Target, a response regulator from Spirosoma (possibly one domain of it): MKVPAGSQTIVYIDSDHDDHFLIGTLFNEIAPERPVRYFSSAEPALAYLRQSEQQPFIILCEVMLRGMSGLELRETIQADEQLVKRCIPFIFMSNPVTQHLIEKAFGLTVQGFFEKSASRQQQKQELELIFKYWQTSYHPNRT
Starting design, an antibody Fv, heavy chain (HC) then light chain (LC): VH: QVQLVQSGAEVKKPGSSVKVSCKASGGNFRKFAISWVRQAPGQGLEWMGSIALRWDYINYAQKFQGRVTITADESTSTAYMELSSLRSEDTAVYYCARIRHLYFDHWGQGTLVTVSS VL: DIQMTQSPSSVSASVGDRVTITCRASQGIYYQLNWYQQKPGKAPKLLIYAADELESGVPSRFSGSGSGTDFTLTISSLQPEDFATYYCQQMYYLATFGQGTKVEIK

Numbering runs sequentially along each chain. The site on the target centres on a helix running from H17 to N28, flanked by the loop residues D16, P32 to P35 and S117 to S119, with Y38 and R120 at its edges. It has an acidic end (D16, D18, D19), a greasy middle (F21, L22, L26) and a basic residue, R120, on the far side. In the starting design, HC K31 and HC R54 form salt bridges with D16 and D19, HC A33 and HC I99 sit against F21, and HC W55 covers L22, L26 and R120. HC H101 grips H17 and H20, while LC Y30, Y31 and Y92 reach the loop around P32 to V36. Every structure here is computed, and each change in binding reflects how a structure prediction model rates that variant's interface; nothing has been measured.

The first design carries a single substitution, HC L102→Y. In the parent sequence L102 lies near the tip of CDR-H3, against the target's Y38. The change is predicted to weaken binding greatly, so the parent sequence stands. The model no longer places the tyrosine reliably. Its larger, more polar side chain may not fit where leucine did.

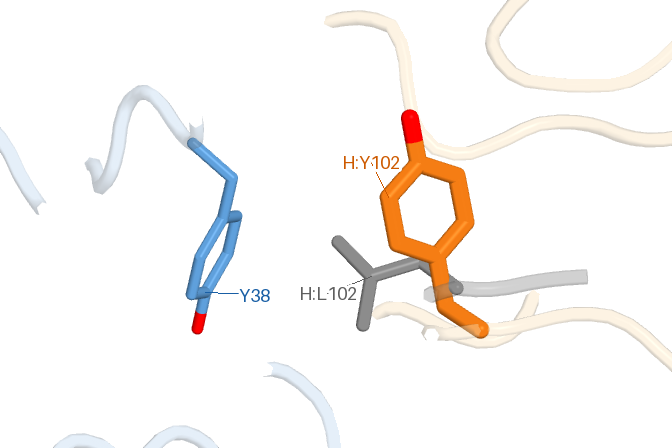
HC L102→Y near the target's Y38, with the old side chain in gray, the new one in orange and target residues in blue. Dashes in these pictures mark polar contacts in a single prediction; the text goes by what most predictions agree on, which may be fewer bonds.

The second design combines HC K31→T + R54→Y + Y57→E. K31 pairs with D16 and lies along D18, R54 pairs with D19 and covers L22, and Y57 rests on T25 and R120. Computed binding goes down sharply, and the parent sequence is kept. None of the three new side chains has a dependable position. Two positive charges facing an acidic patch are gone, which probably hurts, though the trio cannot be separated.

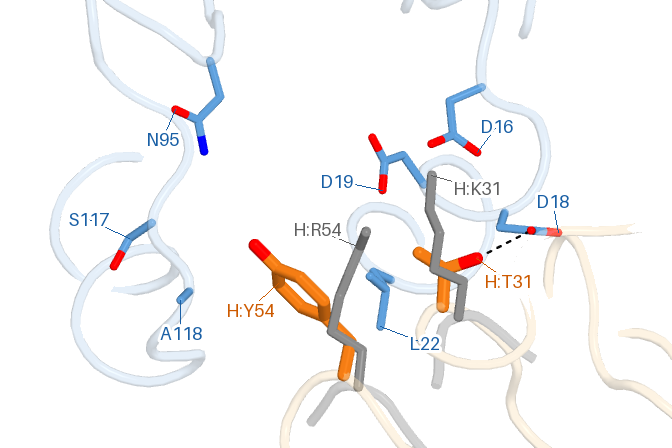
HC R54→Y and HC K31→T near target residues D16, D18, D19 and L22.

Next come four substitutions, HC I99→Y + L102→V with LC Y30→T + Y92→F. I99 touches F21 and L102 touches Y38. The side chain of LC Y30 hydrogen-bonds to the backbone of E33 and rests on P35. LC Y92 hydrogen-bonds to N28 through its own backbone and to the backbone of P32 through its side chain. The result is a predicted loss, and the parent sequence does not change. The modelled contacts are too uncertain to read. Phenylalanine cannot make the side-chain hydrogen bond of Y92, which may be part of the cost.

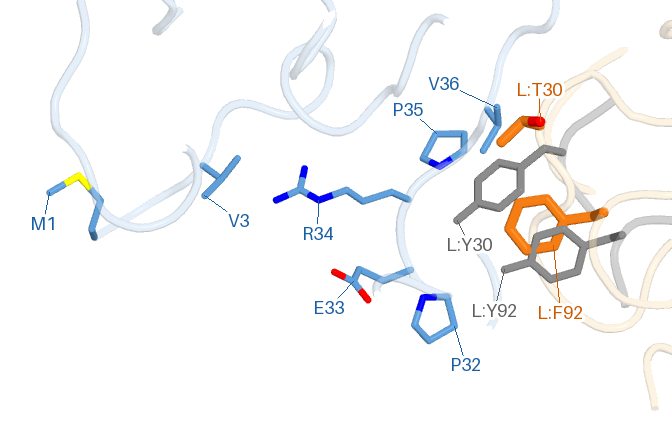
LC Y30→T and LC Y92→F near target residues P32, E33, R34 and P35.

HC D105→S is made alone. D105 sits at the base of CDR-H3 and has no lasting contact with the target. This substitution is predicted to strengthen binding, and it becomes part of the parent sequence. S105 does not touch the target either, but HC R98 now forms a salt bridge with D18. Removing a nearby negative charge may leave that arginine freer to pair with the target.

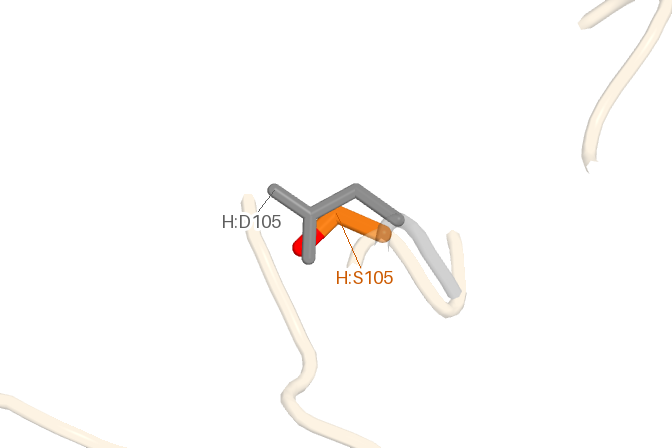
HC D105→S, with no target residue close enough to be drawn.

The following design joins HC R30→S with LC Y30→L + Y92→K. HC R30 makes no steady contact, while the two light-chain tyrosines still hold the E33, P35, N28 and P32 contacts described above. There is a predicted gain, and all three substitutions are carried forward. L30 only grazes P32 to P35. K92 keeps both earlier hydrogen bonds and adds one from its side chain to N28, while LC Y31 shifts from R37 to P35 and LC Y93 reaches N28. The extra polar contact at K92 is a plausible source of the gain, but the three are not tested apart.

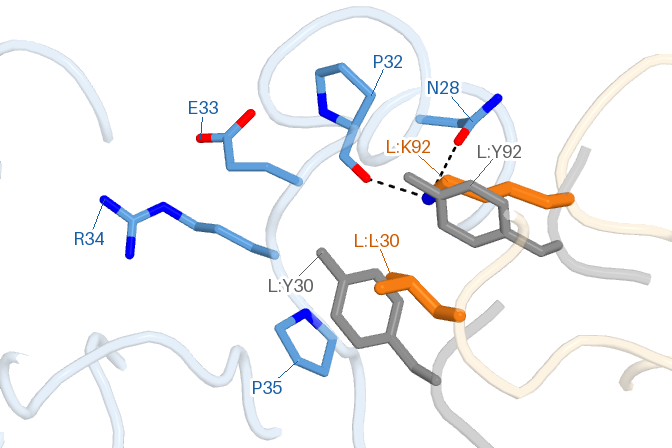
LC Y30→L and LC Y92→K near target residues N28, P32, E33 and P35.

HC H101→I replaces the busiest residue of CDR-H3. H101 shares a backbone-to-backbone hydrogen bond with H17, hydrogen-bonds to H20 through its side chain, and lies against H17, H20 and Y38. Computed binding falls heavily, and the parent sequence stays. I101 retains only the contact with Y38. Isoleucine's side chain cannot hydrogen-bond, which likely explains part of the loss.

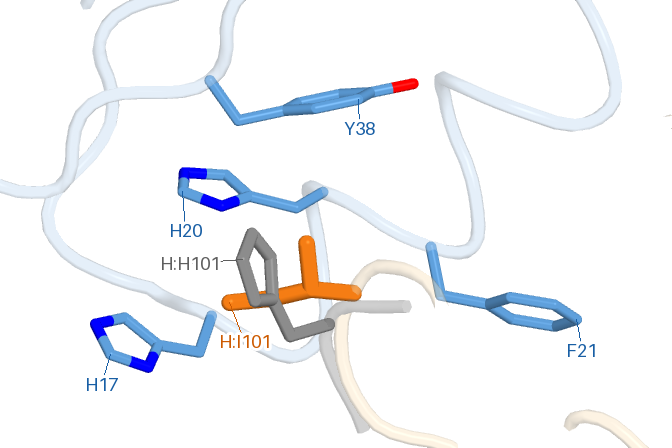
HC H101→I near target residues H17, H20, F21 and Y38.

Four heavy-chain substitutions come together in K31→L + A33→Q + Y57→R + I99→F. K31 pairs with D16, A33 and I99 both meet F21, and Y57 now hydrogen-bonds to E29 and R120 as well as touching T25 and R120. The design is predicted to bind far more weakly and is set aside. No trustworthy arrangement emerges for the new residues. Placing R57 beside R120 sets like charges together, one likely problem among several.

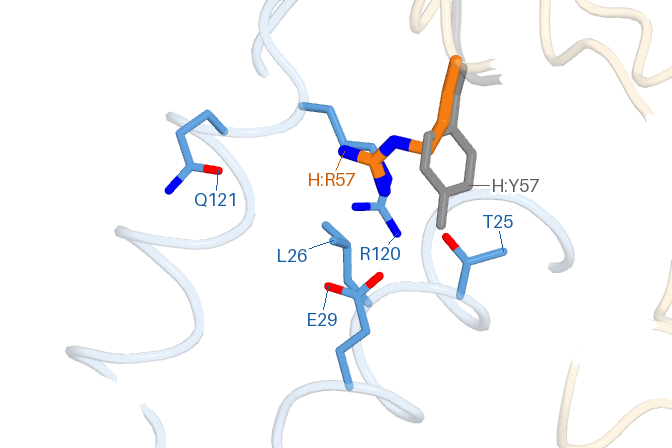
HC Y57→R, laid onto the earlier design's pose, near target residues T25, E29 and R120.

LC K92→W tests CDR-L3 by itself. K92 holds N28 through backbone and side chain, and its side chain also reaches the backbone of P32. The outcome is a predicted loss, leaving the parent sequence as it was. W92 keeps the backbone hydrogen bond and stacks against N28 and P32, but both side-chain hydrogen bonds vanish, and LC Y31 leaves P35. A large aromatic ring seems a poor exchange for lysine's polar reach here.

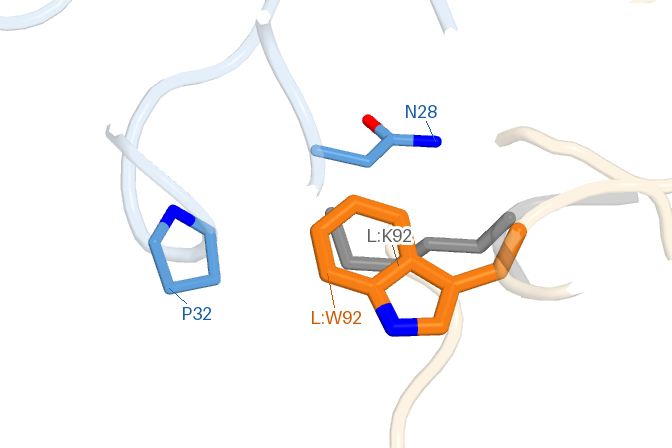
LC K92→W near target residues N28 and P32.

HC I99→L is a small change in shape at a residue resting on F21. Even so, it brings a large predicted loss, and isoleucine stays. L99 still meets F21. The two side chains are equally greasy and similar in size, so the contacts do not explain the drop.

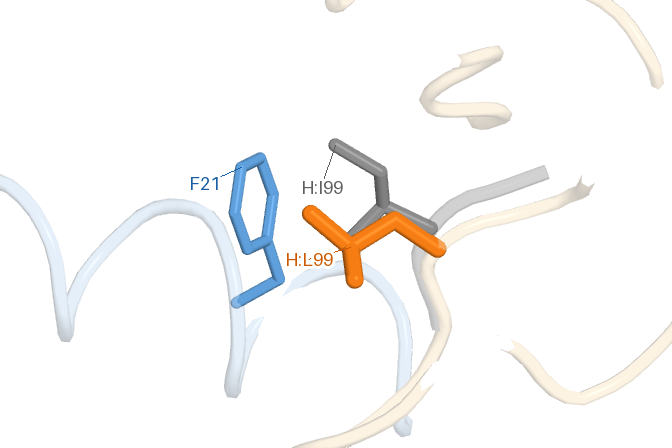
HC I99→L near the target's F21.

Another fourfold design has HC A52→W + W55→H + R98→Y with LC K92→D. A52 brushes F21 and L22. W55 spans L22, L26, R120 and Q123 and hydrogen-bonds to the backbone of S117. R98 pairs with D18, and K92 holds N28 and P32. Computed binding drops steeply, so none of the four is kept. The model cannot settle the new side chains. Losing the positive charge of R98 opposite D18 is one likely cost, but blame cannot be divided.

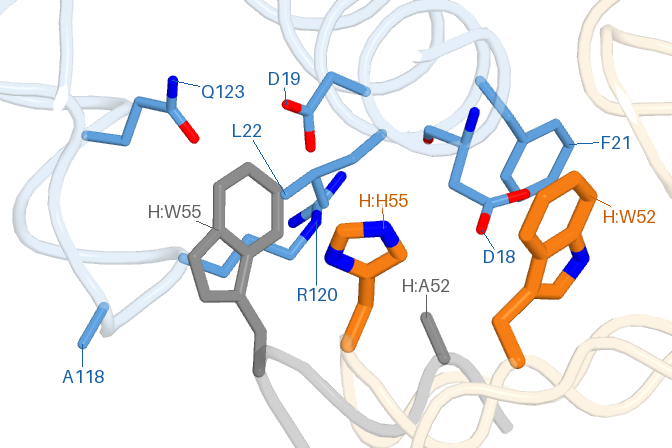
HC W55→H and HC A52→W near target residues F21, L22, A118 and R120.

Three substitutions fall on the acidic side in HC K31→F + F32→H + R54→Y. K31 pairs with D16, F32 lightly touches D18, and R54 pairs with D19 while covering L22. Again a large predicted loss follows, and the parent sequence persists. F31 merely skims D18, H32 has no lasting contact, and Y54 retains L22 alone. Contacts also disappear from HC R100 to H17 and from LC K92 to P32. The absence of both salt bridges is the likeliest reason.

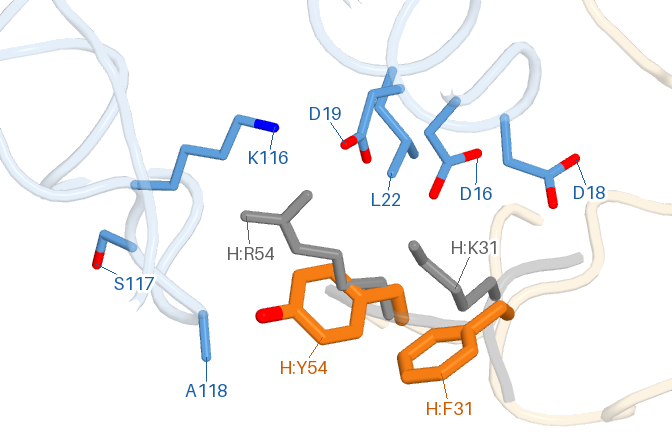
HC R54→Y and HC K31→F near target residues D16, D18, D19 and L22.

HC R54→G + Y57→F is then combined with LC L30→I. R54 has its D19 salt bridge and L22 contact, Y57 its contacts with T25, E29 and R120, and L30 its light touch on P32 to P35. The combination is predicted to weaken binding and is not adopted. G54 only skims A118, F57 keeps T25 and R120 without the hydrogen bonds, and I30 settles on P35. HC K31 even gains a salt bridge with D19. Glycine has no side chain to replace arginine's cover over L22, which may matter.

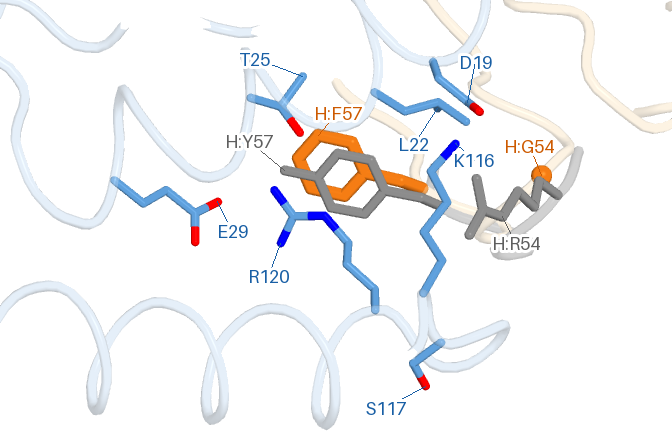
HC Y57→F and HC R54→G near target residues D19, L22, T25 and R120.

HC K31→R swaps one positive charge for another at the D16 salt bridge. Computed binding is essentially unchanged, and the parent sequence keeps its lysine. R31 pairs with both D16 and D19, and HC W55 also touches S119. The preserved charge fits the flat result, although the added contacts bring no predicted benefit.

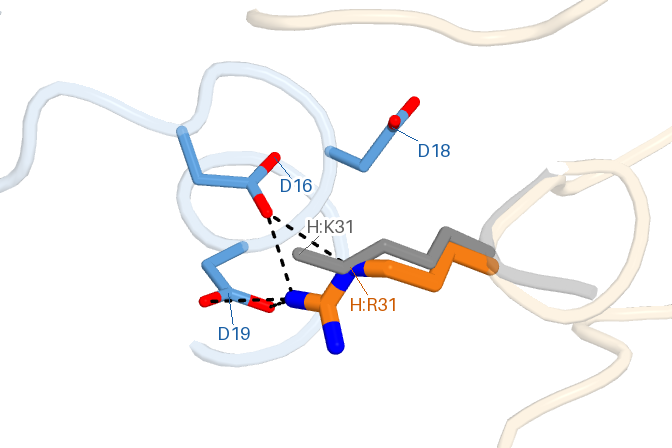
HC K31→R near target residues D16, D18 and D19.

The next design spreads wider, with HC R54→N + Y57→F + R100→E and LC Y31→H. R54 and Y57 make the contacts already described, R100 hydrogen-bonds to H17 and lies against it, and Y31 touches P35 and hydrogen-bonds to the backbone of V36. No clear change in binding is predicted, so the parent sequence remains. N54 still covers L22, F57 leans on F21, L22 and T25, E100 stays beside H17, and H31 makes only glancing contact. HC K31 picks up D19, which may offset the charge lost at position 54.

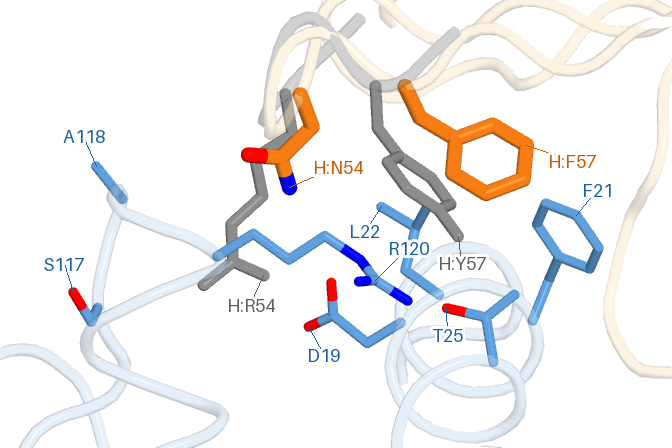
HC Y57→F and HC R54→N near target residues D19, F21, L22 and T25.

HC Y57→I + R100→S + H101→S alters three residues that touch the target: Y57 at T25, E29 and R120, R100 at H17, and H101 at H17, H20 and Y38. This yields a predicted loss, and the substitutions are dropped. I57 still covers T25 and R120, and S100 hydrogen-bonds to H17, but S101 holds only H20. The small serine probably cannot fill histidine's place, though the other two changes may contribute.

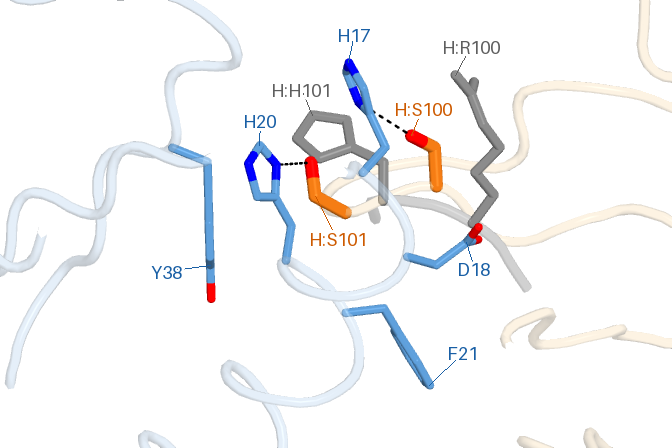
HC H101→S and HC R100→S near target residues H17, H20 and Y38.

HC A52→I enlarges a CDR-H2 residue that only brushes F21 and L22. It is predicted to strengthen binding, and isoleucine joins the parent sequence. I52 now lies firmly against F21 and L22. Elsewhere, HC Y57 leaves T25, and LC K92 and Y93 lose contacts with N28. More greasy surface over a greasy patch is the simplest explanation for the net gain.

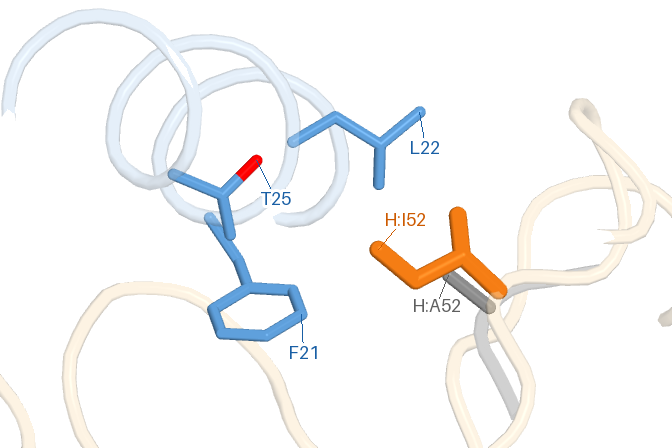
HC A52→I near target residues F21, L22 and T25.

Last, HC L53→I + R54→L + Y57→E + R100→A reworks CDR-H2 and trims CDR-H3. In this parent sequence L53 makes no steady contact, R54 rests on L22 without its salt bridge, Y57 touches R120, and R100 lies against H17. Computed binding goes up, and all four are retained. L54 moves to A118, E57 forms a salt bridge with R120, and A100 remains beside H17. HC K31 now pairs with D19 as well as D16, and HC F32 meets D18. The opposite charges of E57 and R120 may help, but no single substitution can claim the gain.

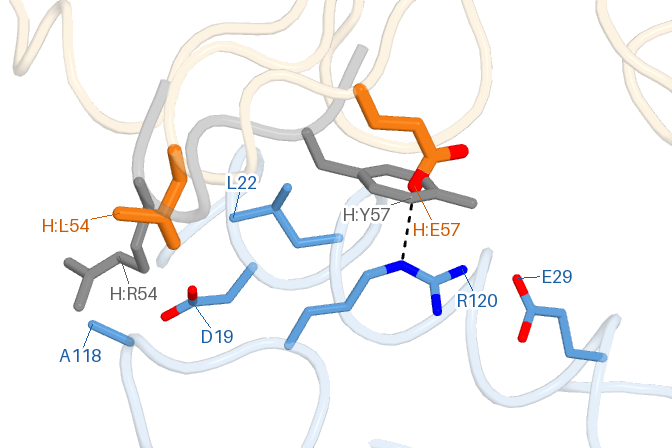
HC R54→L and HC Y57→E near target residues D19, L22, A118 and R120.

This last design is the best of the run, with a large predicted gain over the start.
Final design, HC then LC: VH: QVQLVQSGAEVKKPGSSVKVSCKASGGNFSKFAISWVRQAPGQGLEWMGSIIILWDEINYAQKFQGRVTITADESTSTAYMELSSLRSEDTAVYYCARIAHLYFSHWGQGTLVTVSS VL: DIQMTQSPSSVSASVGDRVTITCRASQGILYQLNWYQQKPGKAPKLLIYAADELESGVPSRFSGSGSGTDFTLTISSLQPEDFATYYCQQMKYLATFGQGTKVEIK

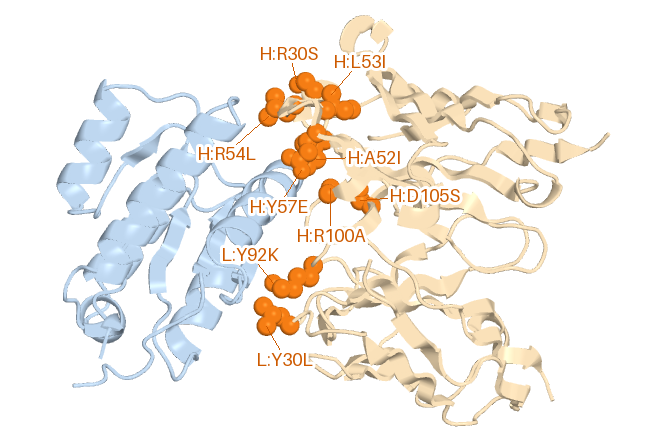
The whole final complex, with the target in pale blue, the binder in pale orange and the side chains that differ from the start as orange spheres.

The predictions favor a binder that matches this site's charges and fills its greasy centre. Facing D16, D18 and D19, HC position 31 wants a positive charge: lysine and arginine come out level, while threonine, leucine and phenylalanine appear only in designs that lose. HC R98 adds a second positive charge at D18, which appears once D105 becomes serine. On the opposite side, glutamate at HC 57 can pair with R120, yet it occurs in one losing combination and one winning one, so its value depends on its neighbours or remains unproven.

Around F21 and L22, moderate greasy side chains do best. Isoleucine at HC 52 helps on its own, whereas tryptophan there was tried only in a failing group. Isoleucine at HC 99 should stay, since even leucine is predicted to cost a great deal. HC W55 is worth keeping for its broad cover of L22, L26 and R120; its one replacement, histidine, came in that same failing group.

In CDR-H3, histidine at HC 101 is central, holding H17, H20 and Y38. Isoleucine there is costly alone, and serine accompanies a loss. Leucine at HC 102 suits Y38 better than tyrosine does. HC 100 looks more tolerant: alanine sits in the final design, and glutamate in a neutral one. HC 54 also accepts variety, with leucine in the final design and asparagine in a neutral one, but tyrosine and glycine only in losing company.

On the light chain, position 92 wants a side chain that can hydrogen-bond to N28 and P32. Lysine does this, and tryptophan is predicted to be worse. What to avoid, then, is losing positive charge opposite the aspartates, putting a positive charge next to R120, or disturbing the close fit of HC I99 and H101.